Researcher: What is the target, and where does the binder sit?

Modeller: The target is ComR, an HTH-type transcriptional repressor from Bacillota. The binder, a nanobody, is modelled against a helical surface that mixes hydrophobic side chains with polar and charged ones, many of them glutamates. Every structure and outcome here is a computed prediction, not a laboratory measurement.

Researcher: The target sequence is: MGRSKEFDTDKALIQAMELFWSNGYEKTSIQDLLDVMGIHRKSLYDTFGDKHELYMEAVKRYQQIVERNIKKQLIQGSSIKEIIKNLFYMIIDNERFRKHGCLFVNMAVELSACDDEAKTRSIEHYKNIETLFYELLLQGQETGEIGANKDATMLAQYFLNSWTGIRVLGKTLNDRKVFENIIEATLSILD

The starting nanobody, numbered sequentially rather than by an antibody scheme, is: QLQLVESGGGLVQAGGSLRLSCTASGRTNEAGWFRQGPGKEREFVASINWDGSSTYYADSVKGRFTISRDNAKNTLYLQMNSLKSEDTAVYYCAKVIMLVNPADGSHTLFVLVWGKGTRVTVSS

Predicted structure:
Amino acid sequence: MGRSKEFDTDKALIQAMELFWSNGYEKTSIQDLLDVMGIHRKSLYDTFGDKHELYMEAVKRYQQIVERNIKKQLIQGSSIKEIIKNLFYMIIDNERFRKHGCLFVNMAVELSACDDEAKTRSIEHYKNIETLFYELLLQGQETGEIGANKDATMLAQYFLNSWTGIRVLGKTLNDRKVFENIIEATLSILD
Amino acid sequence: QLQLVESGGGLVQAGGSLRLSCTASGRTNEAGWFRQGPGKEREFVASINWDGSSTYYADSVKGRFTISRDNAKNTLYLQMNSLKSEDTAVYYCAKVIMLVNPADGSHTLFVLVWGKGTRVTVSS
């Protein structure tokens, strides 16, 4: 019989996600998770499974949050270059995205060598971000905003690199001007 | 700007068939169909990649609807068979970006450009 839930499951998952995001998988104990989630140990296991299962649910929840934020940027730009600029500024304007980096990148660095599921999900995240830039660049070429002679595949890979680099640097650097310079230089390649 | 224009909507009896077309003013890489029924939110129907090698369908239309494309004509099609009253909606084609979730085989679509829509009414 399924257990009747005495707590907000989505709120608890978000709290676990934020702890994993800031501390990493290995350094986060079950007790740390119980403390931030505000639930009993049995409730955690009954609802989410073991630590690894909870972590993967947290990664899925993070993905949904990122996808929602990307959607917002795609509907607010009047040009492809503006949309790409807004995507980059989304990550430096949001304190959590900037300071904690990307949960997928963090997972890849910590776990990819020893966890096949983590490796697979990290690779697919990288492919998804590359695809996002590739499709935006192609659309810009179709409208004439971006030169037809530019290699959209190569540029998408470069934009993935710049995107990922900002997510890593943000965990350490606080100087907004550094990120603005990187974004400006990256976008200038489309000129 | 990329323009998407749907056609082929209309009134059809339950059990019947209808083919929607969407003509684009330029190349679309990934594309899809969405629909909005009375009093409902816009929902995904089907999507297709550039060369047609990957297609995806909502469970409610799987086996009855077929998405296809003719890149020479910049045209996207939706063949709708065995139509039900529940299929009554305004159908929109869209230029999308398609991201695949490996954990459950689902995908997320970001819509870059919406078409204007074409109305399909299925009568009993």

With L99->H and P102->K in the binder, what outcome would you anticipate?

Modeller: Essentially no change in predicted binding. L99 rests against target N128 and T131; histidine stays against N128 and hydrogen-bonds to its backbone and to target E67. K102 keeps proline's contact with target E124 and adds a backbone hydrogen bond. The extra bonds bring no net gain, so the starting design remains the parent sequence.

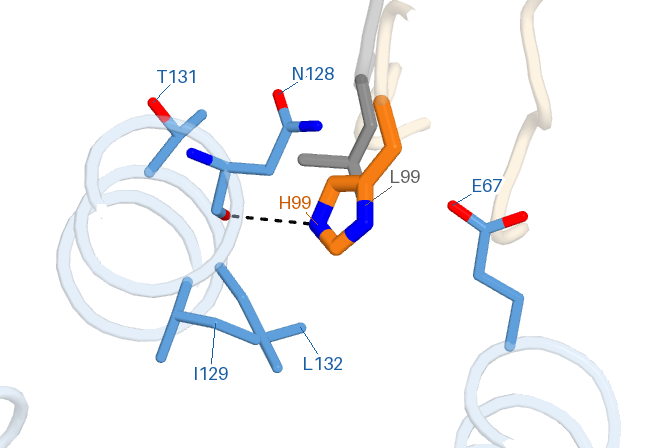
L99->H near target E67, N128 and T131, with the old side chain gray, the new one orange and target residues blue. Only one of the repeated predictions is pictured each time, with dashes for its possible hydrogen bonds; the text follows the consensus of the predictions, so the two can differ.

Researcher: What do V100->T and D104->E do to affinity?

Modeller: They raise predicted affinity greatly. V100 only grazes target N128, whereas T100 bonds to it through the backbone. Binder residue 104 moves its salt bridge from target K60 to R121 while still touching K60. Nearby, binder N101 gains hydrogen bonds to target Q63 and N128, and the backbone of binder A103 bonds to target E124. The whole loop may be seated better, though neither substitution can be credited alone. Both enter the parent sequence.

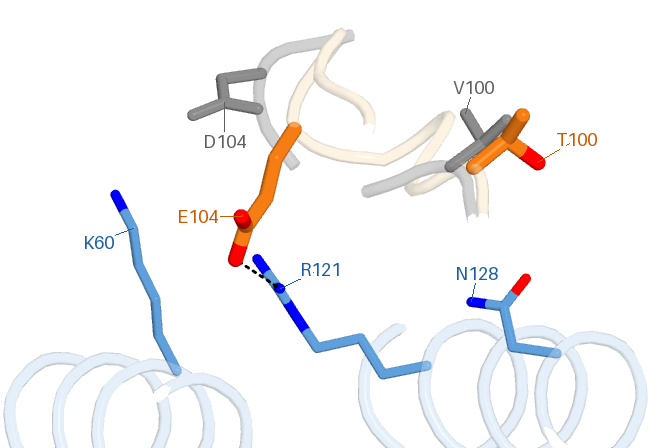
V100->T and D104->E with target K60, R121 and N128.

Researcher: True or false: I97->K with T108->S would boost affinity.

Modeller: False; predicted affinity falls sharply, and the candidate cannot be placed reliably. In the parent sequence, I97 lies against target L132, E135 and L136, while T108 touches and hydrogen-bonds to target E67. Burying a charge beside leucines is a plausible cause, but serine's share is unknown. Neither is kept.

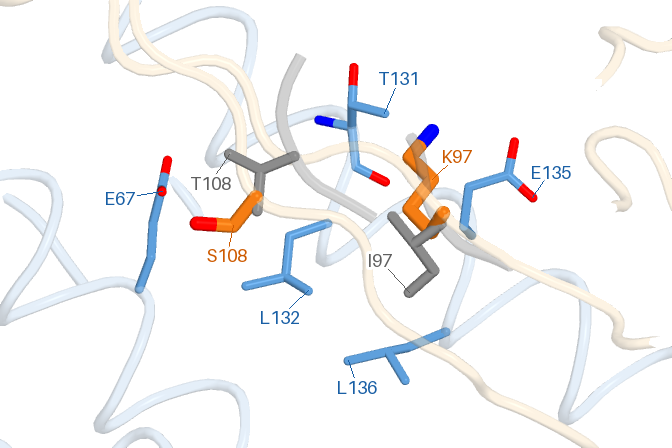
I97->K and T108->S laid onto the parent's pose, with target E67, L132, E135 and L136.

Researcher: Does N101->L leave binding unchanged?

Modeller: No, predicted binding goes down. Leucine cannot make asparagine's hydrogen bonds to target Q63 and N128, and only brushes those residues, E67 and E124. This polar patch seems to offer a hydrophobic side chain little in return, so N101 stays.

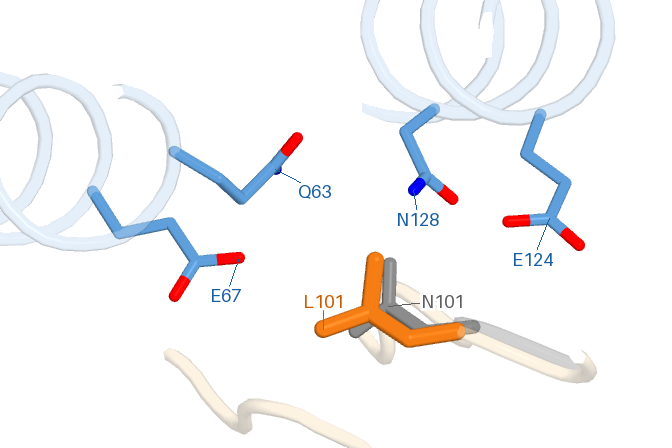
N101->L with target Q63, E67, E124 and N128.

Researcher: Is the candidate with T108->H and L112->K a better binder than the parent sequence?

Modeller: No, it is predicted to be far poorer, with no dependable bound arrangement. The parent's T108 hydrogen-bonds to target E67, and its L112 leans on target Q139. A bulky ring or a new charge might disturb that fit, but there are no reliable new contacts to tell which. Both are dropped.

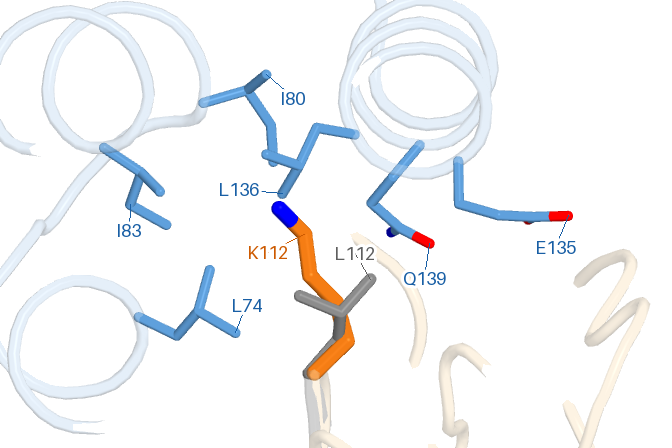
L112->K laid onto the parent's pose, with target L74, L136 and Q139.

Researcher: What would you anticipate from A103->Y?

Modeller: Essentially no change in modelled binding. Tyrosine keeps the backbone bond to target E124, reaches E117 and R121, and hydrogen-bonds to E117. The contacts don't explain why this brings no benefit. The parent sequence is unchanged.

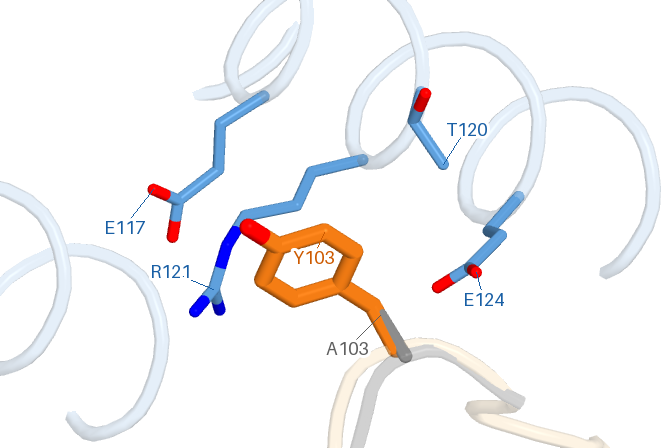
A103->Y with target E117, T120, R121 and E124.

Researcher: What do I97->V and P102->S do to affinity?

Modeller: They reduce predicted affinity. The shorter valine still meets target L132 and E135 but loses L136. Serine replaces proline's packing against target E124 with hydrogen bonds, and binder E104 gains one to target Q64. However, binder N101 loses its bonds to target Q63 and N128, and binder A103 its bond to E124. Thinner packing or a looser loop could be responsible, and neither substitution is kept.

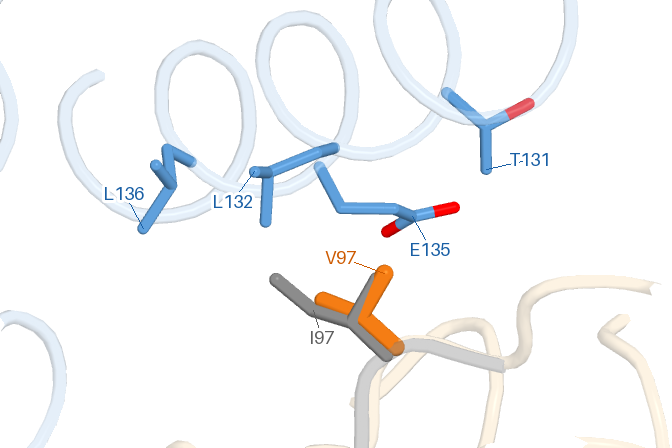
I97->V with target T131, L132, E135 and L136.

Researcher: True or false: N101->Q would boost affinity.

Modeller: False; predicted affinity stays level. The longer amide gives up hydrogen bonds to target Q63 and N128, but rests against Q63 and bonds to E67. Unlike leucine, it finds another polar partner, which may be why it is tolerated. N101 remains.

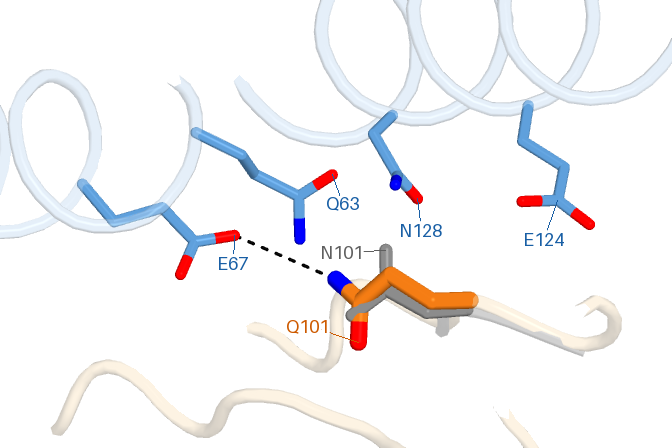
N101->Q with target Q63, E67, E124 and N128.

Researcher: Does E30->D leave binding unchanged?

Modeller: Yes, predicted binding is about the same. Either acid sits close to target E135, so shortening the side chain presumably leaves the repulsion between like charges in place. E30 stays.

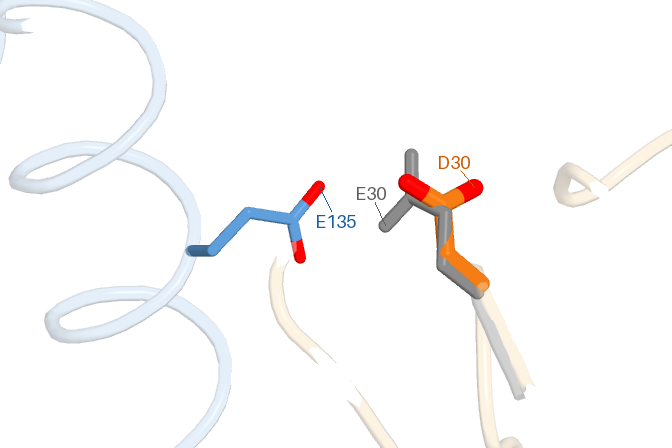
E30->D with target E135.

Researcher: Is the L99->F candidate a better binder than the parent sequence?

Modeller: Yes, it is predicted to be better. Leucine touches target N128 and T131, while phenylalanine spans E67, I70, N128 and L132. The ring probably helps by reaching hydrophobic side chains on both helices, contacts that histidine does not make in the earlier candidate. F99 joins the parent sequence.

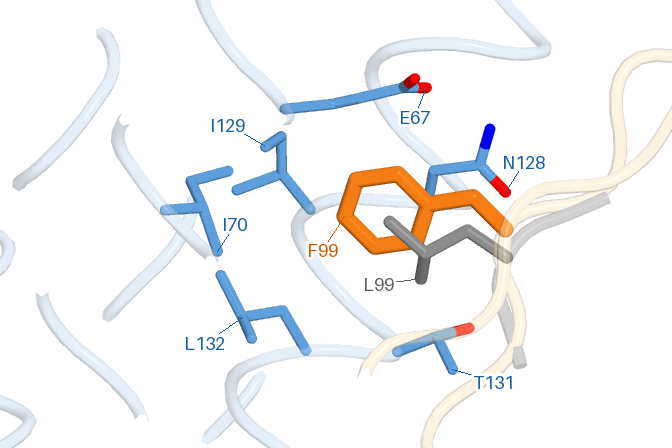
L99->F with target E67, I70, N128 and L132.

Researcher: What would you anticipate from I97->K together with A103->Y?

Modeller: A large decline in predicted binding, with no trustworthy placement. The parent's I97 sits against target L132, E135 and L136, and its A103 touches target R121 and bonds to E124 through the backbone. Tyrosine alone is neutral in an earlier parent, while both candidates containing K97 fare badly. That points to the lysine, despite the opposite charge on E135. Neither is carried forward here.

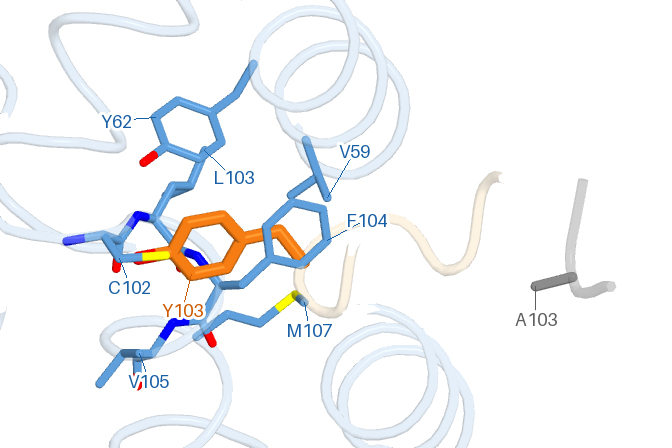
A103->Y laid onto the parent's pose, with target V59, Y62, F104 and M107.

Researcher: What do K95->Q and A103->Y do to affinity?

Modeller: They raise predicted affinity. Q95 hydrogen-bonds to target Q139 as lysine does, but without the packing. Y103 keeps alanine's contacts with target R121 and E124, adds E117 and T120, and hydrogen-bonds to E117. Elsewhere, binder L2 meets target Q139, binder N29 meets target L138, and the backbone of binder R27 bonds to target E142. Tyrosine's earlier neutral result suggests a role for Q95 or the combination, but that parent also lacks F99, so the credit is uncertain. Both enter the parent sequence.

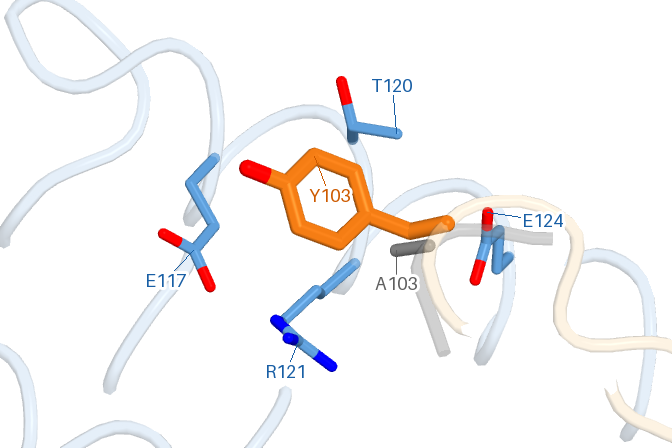
A103->Y with target E117, T120, R121 and E124.

Researcher: True or false: P102->S with F110->L would boost affinity.

Modeller: False; computed affinity stays level. S102 hydrogen-bonds to target E124, where proline simply rests. L110 keeps target K71 and L74 but loses E67 and I70. Binder N101 loses its bond to target N128, and Y103 its bonds to target E117 and E124. New contacts, binder I97 with target T131 and binder T100 with E124, may compensate. The parent sequence stands.

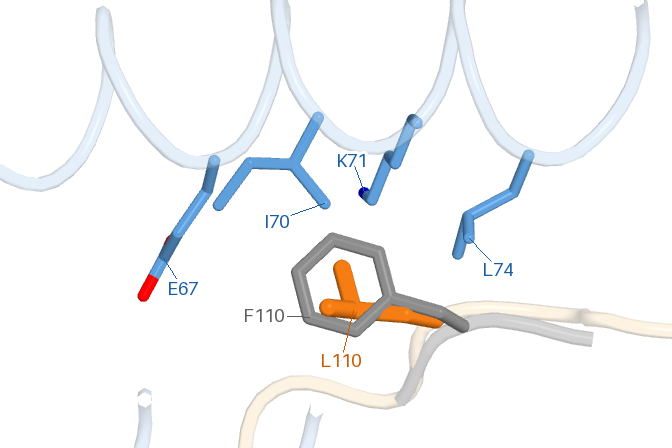
F110->L with target E67, I70, K71 and L74.

Researcher: Does F110->L alone leave binding unchanged?

Modeller: Yes, predicted binding is about the same. Leucine again gives up target E67 and I70 while holding K71 and L74, which suggests that a smaller hydrophobic side chain is enough here. F110 stays.

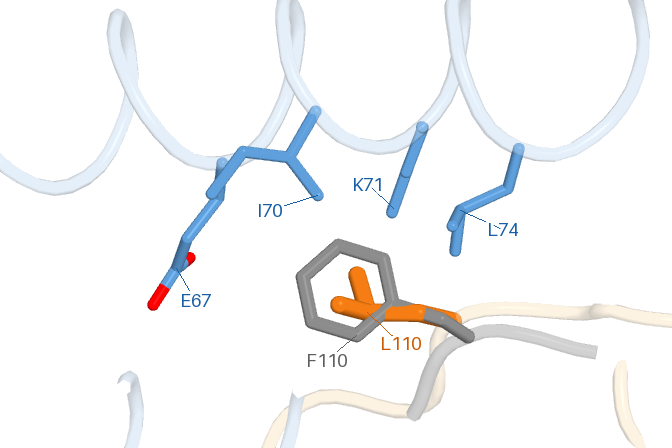
F110->L alone, with target E67, I70, K71 and L74.

Researcher: Is the T100->E candidate a better binder than the parent sequence?

Modeller: No, they are predicted to be on par. Both residues bond to target N128 through the backbone, which may explain the tolerance. Binder L2 loses target Q139 and binder L112 loses target L136, at no evident cost. T100 is retained.

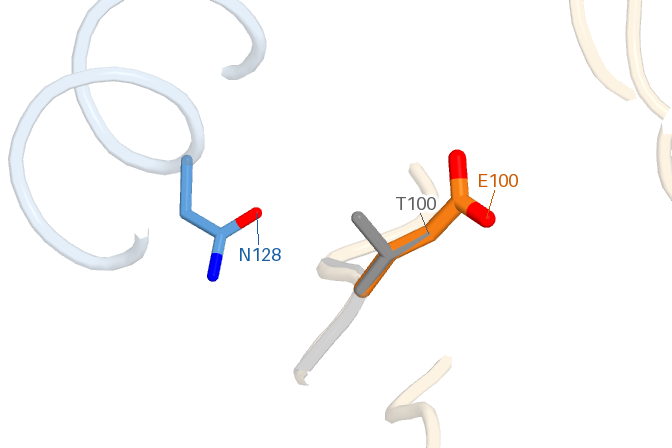
T100->E with target N128.

Researcher: Which design comes out best overall?

Modeller: The one carrying K95->Q, L99->F, V100->T, A103->Y and D104->E. It is predicted to bind far better than the start, with a confidently modelled interface.

Its sequence is: QLQLVESGGGLVQAGGSLRLSCTASGRTNEAGWFRQGPGKEREFVASINWDGSSTYYADSVKGRFTISRDNAKNTLYLQMNSLKSEDTAVYYCAQVIMFTNPYEGSHTLFVLVWGKGTRVTVSS

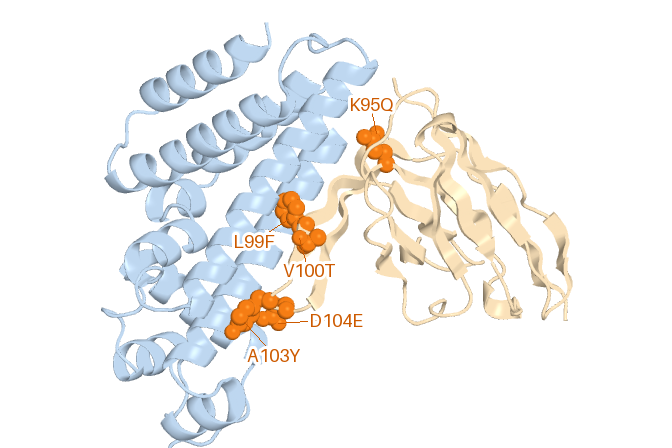
The final complex, with the target pale blue, the binder pale orange and side chains that differ from the start as orange spheres.

Researcher: What does this target want from a binder?

Modeller: The predictions favor hydrophobic contacts flanked by polar ones, mostly from the binder's long third loop. They favor isoleucine at 97 against target L132 and L136, phenylalanine at 99 reaching target I70 and L132, and phenylalanine or leucine at 110 over target K71 and L74.

Around these, they favor a backbone bond from binder 100 to target N128, an amide at 101, and glutamate at 104 between target K60 and R121, although E104 helps only as tested, alongside T100. Likewise, binder Q95 and Y103 are favored as a pair.

They argue against lysine at binder 97, leucine at 101, and the pairs V97 with S102 and H108 with K112. Extra hydrogen bonds alone are no guarantee of better predicted binding.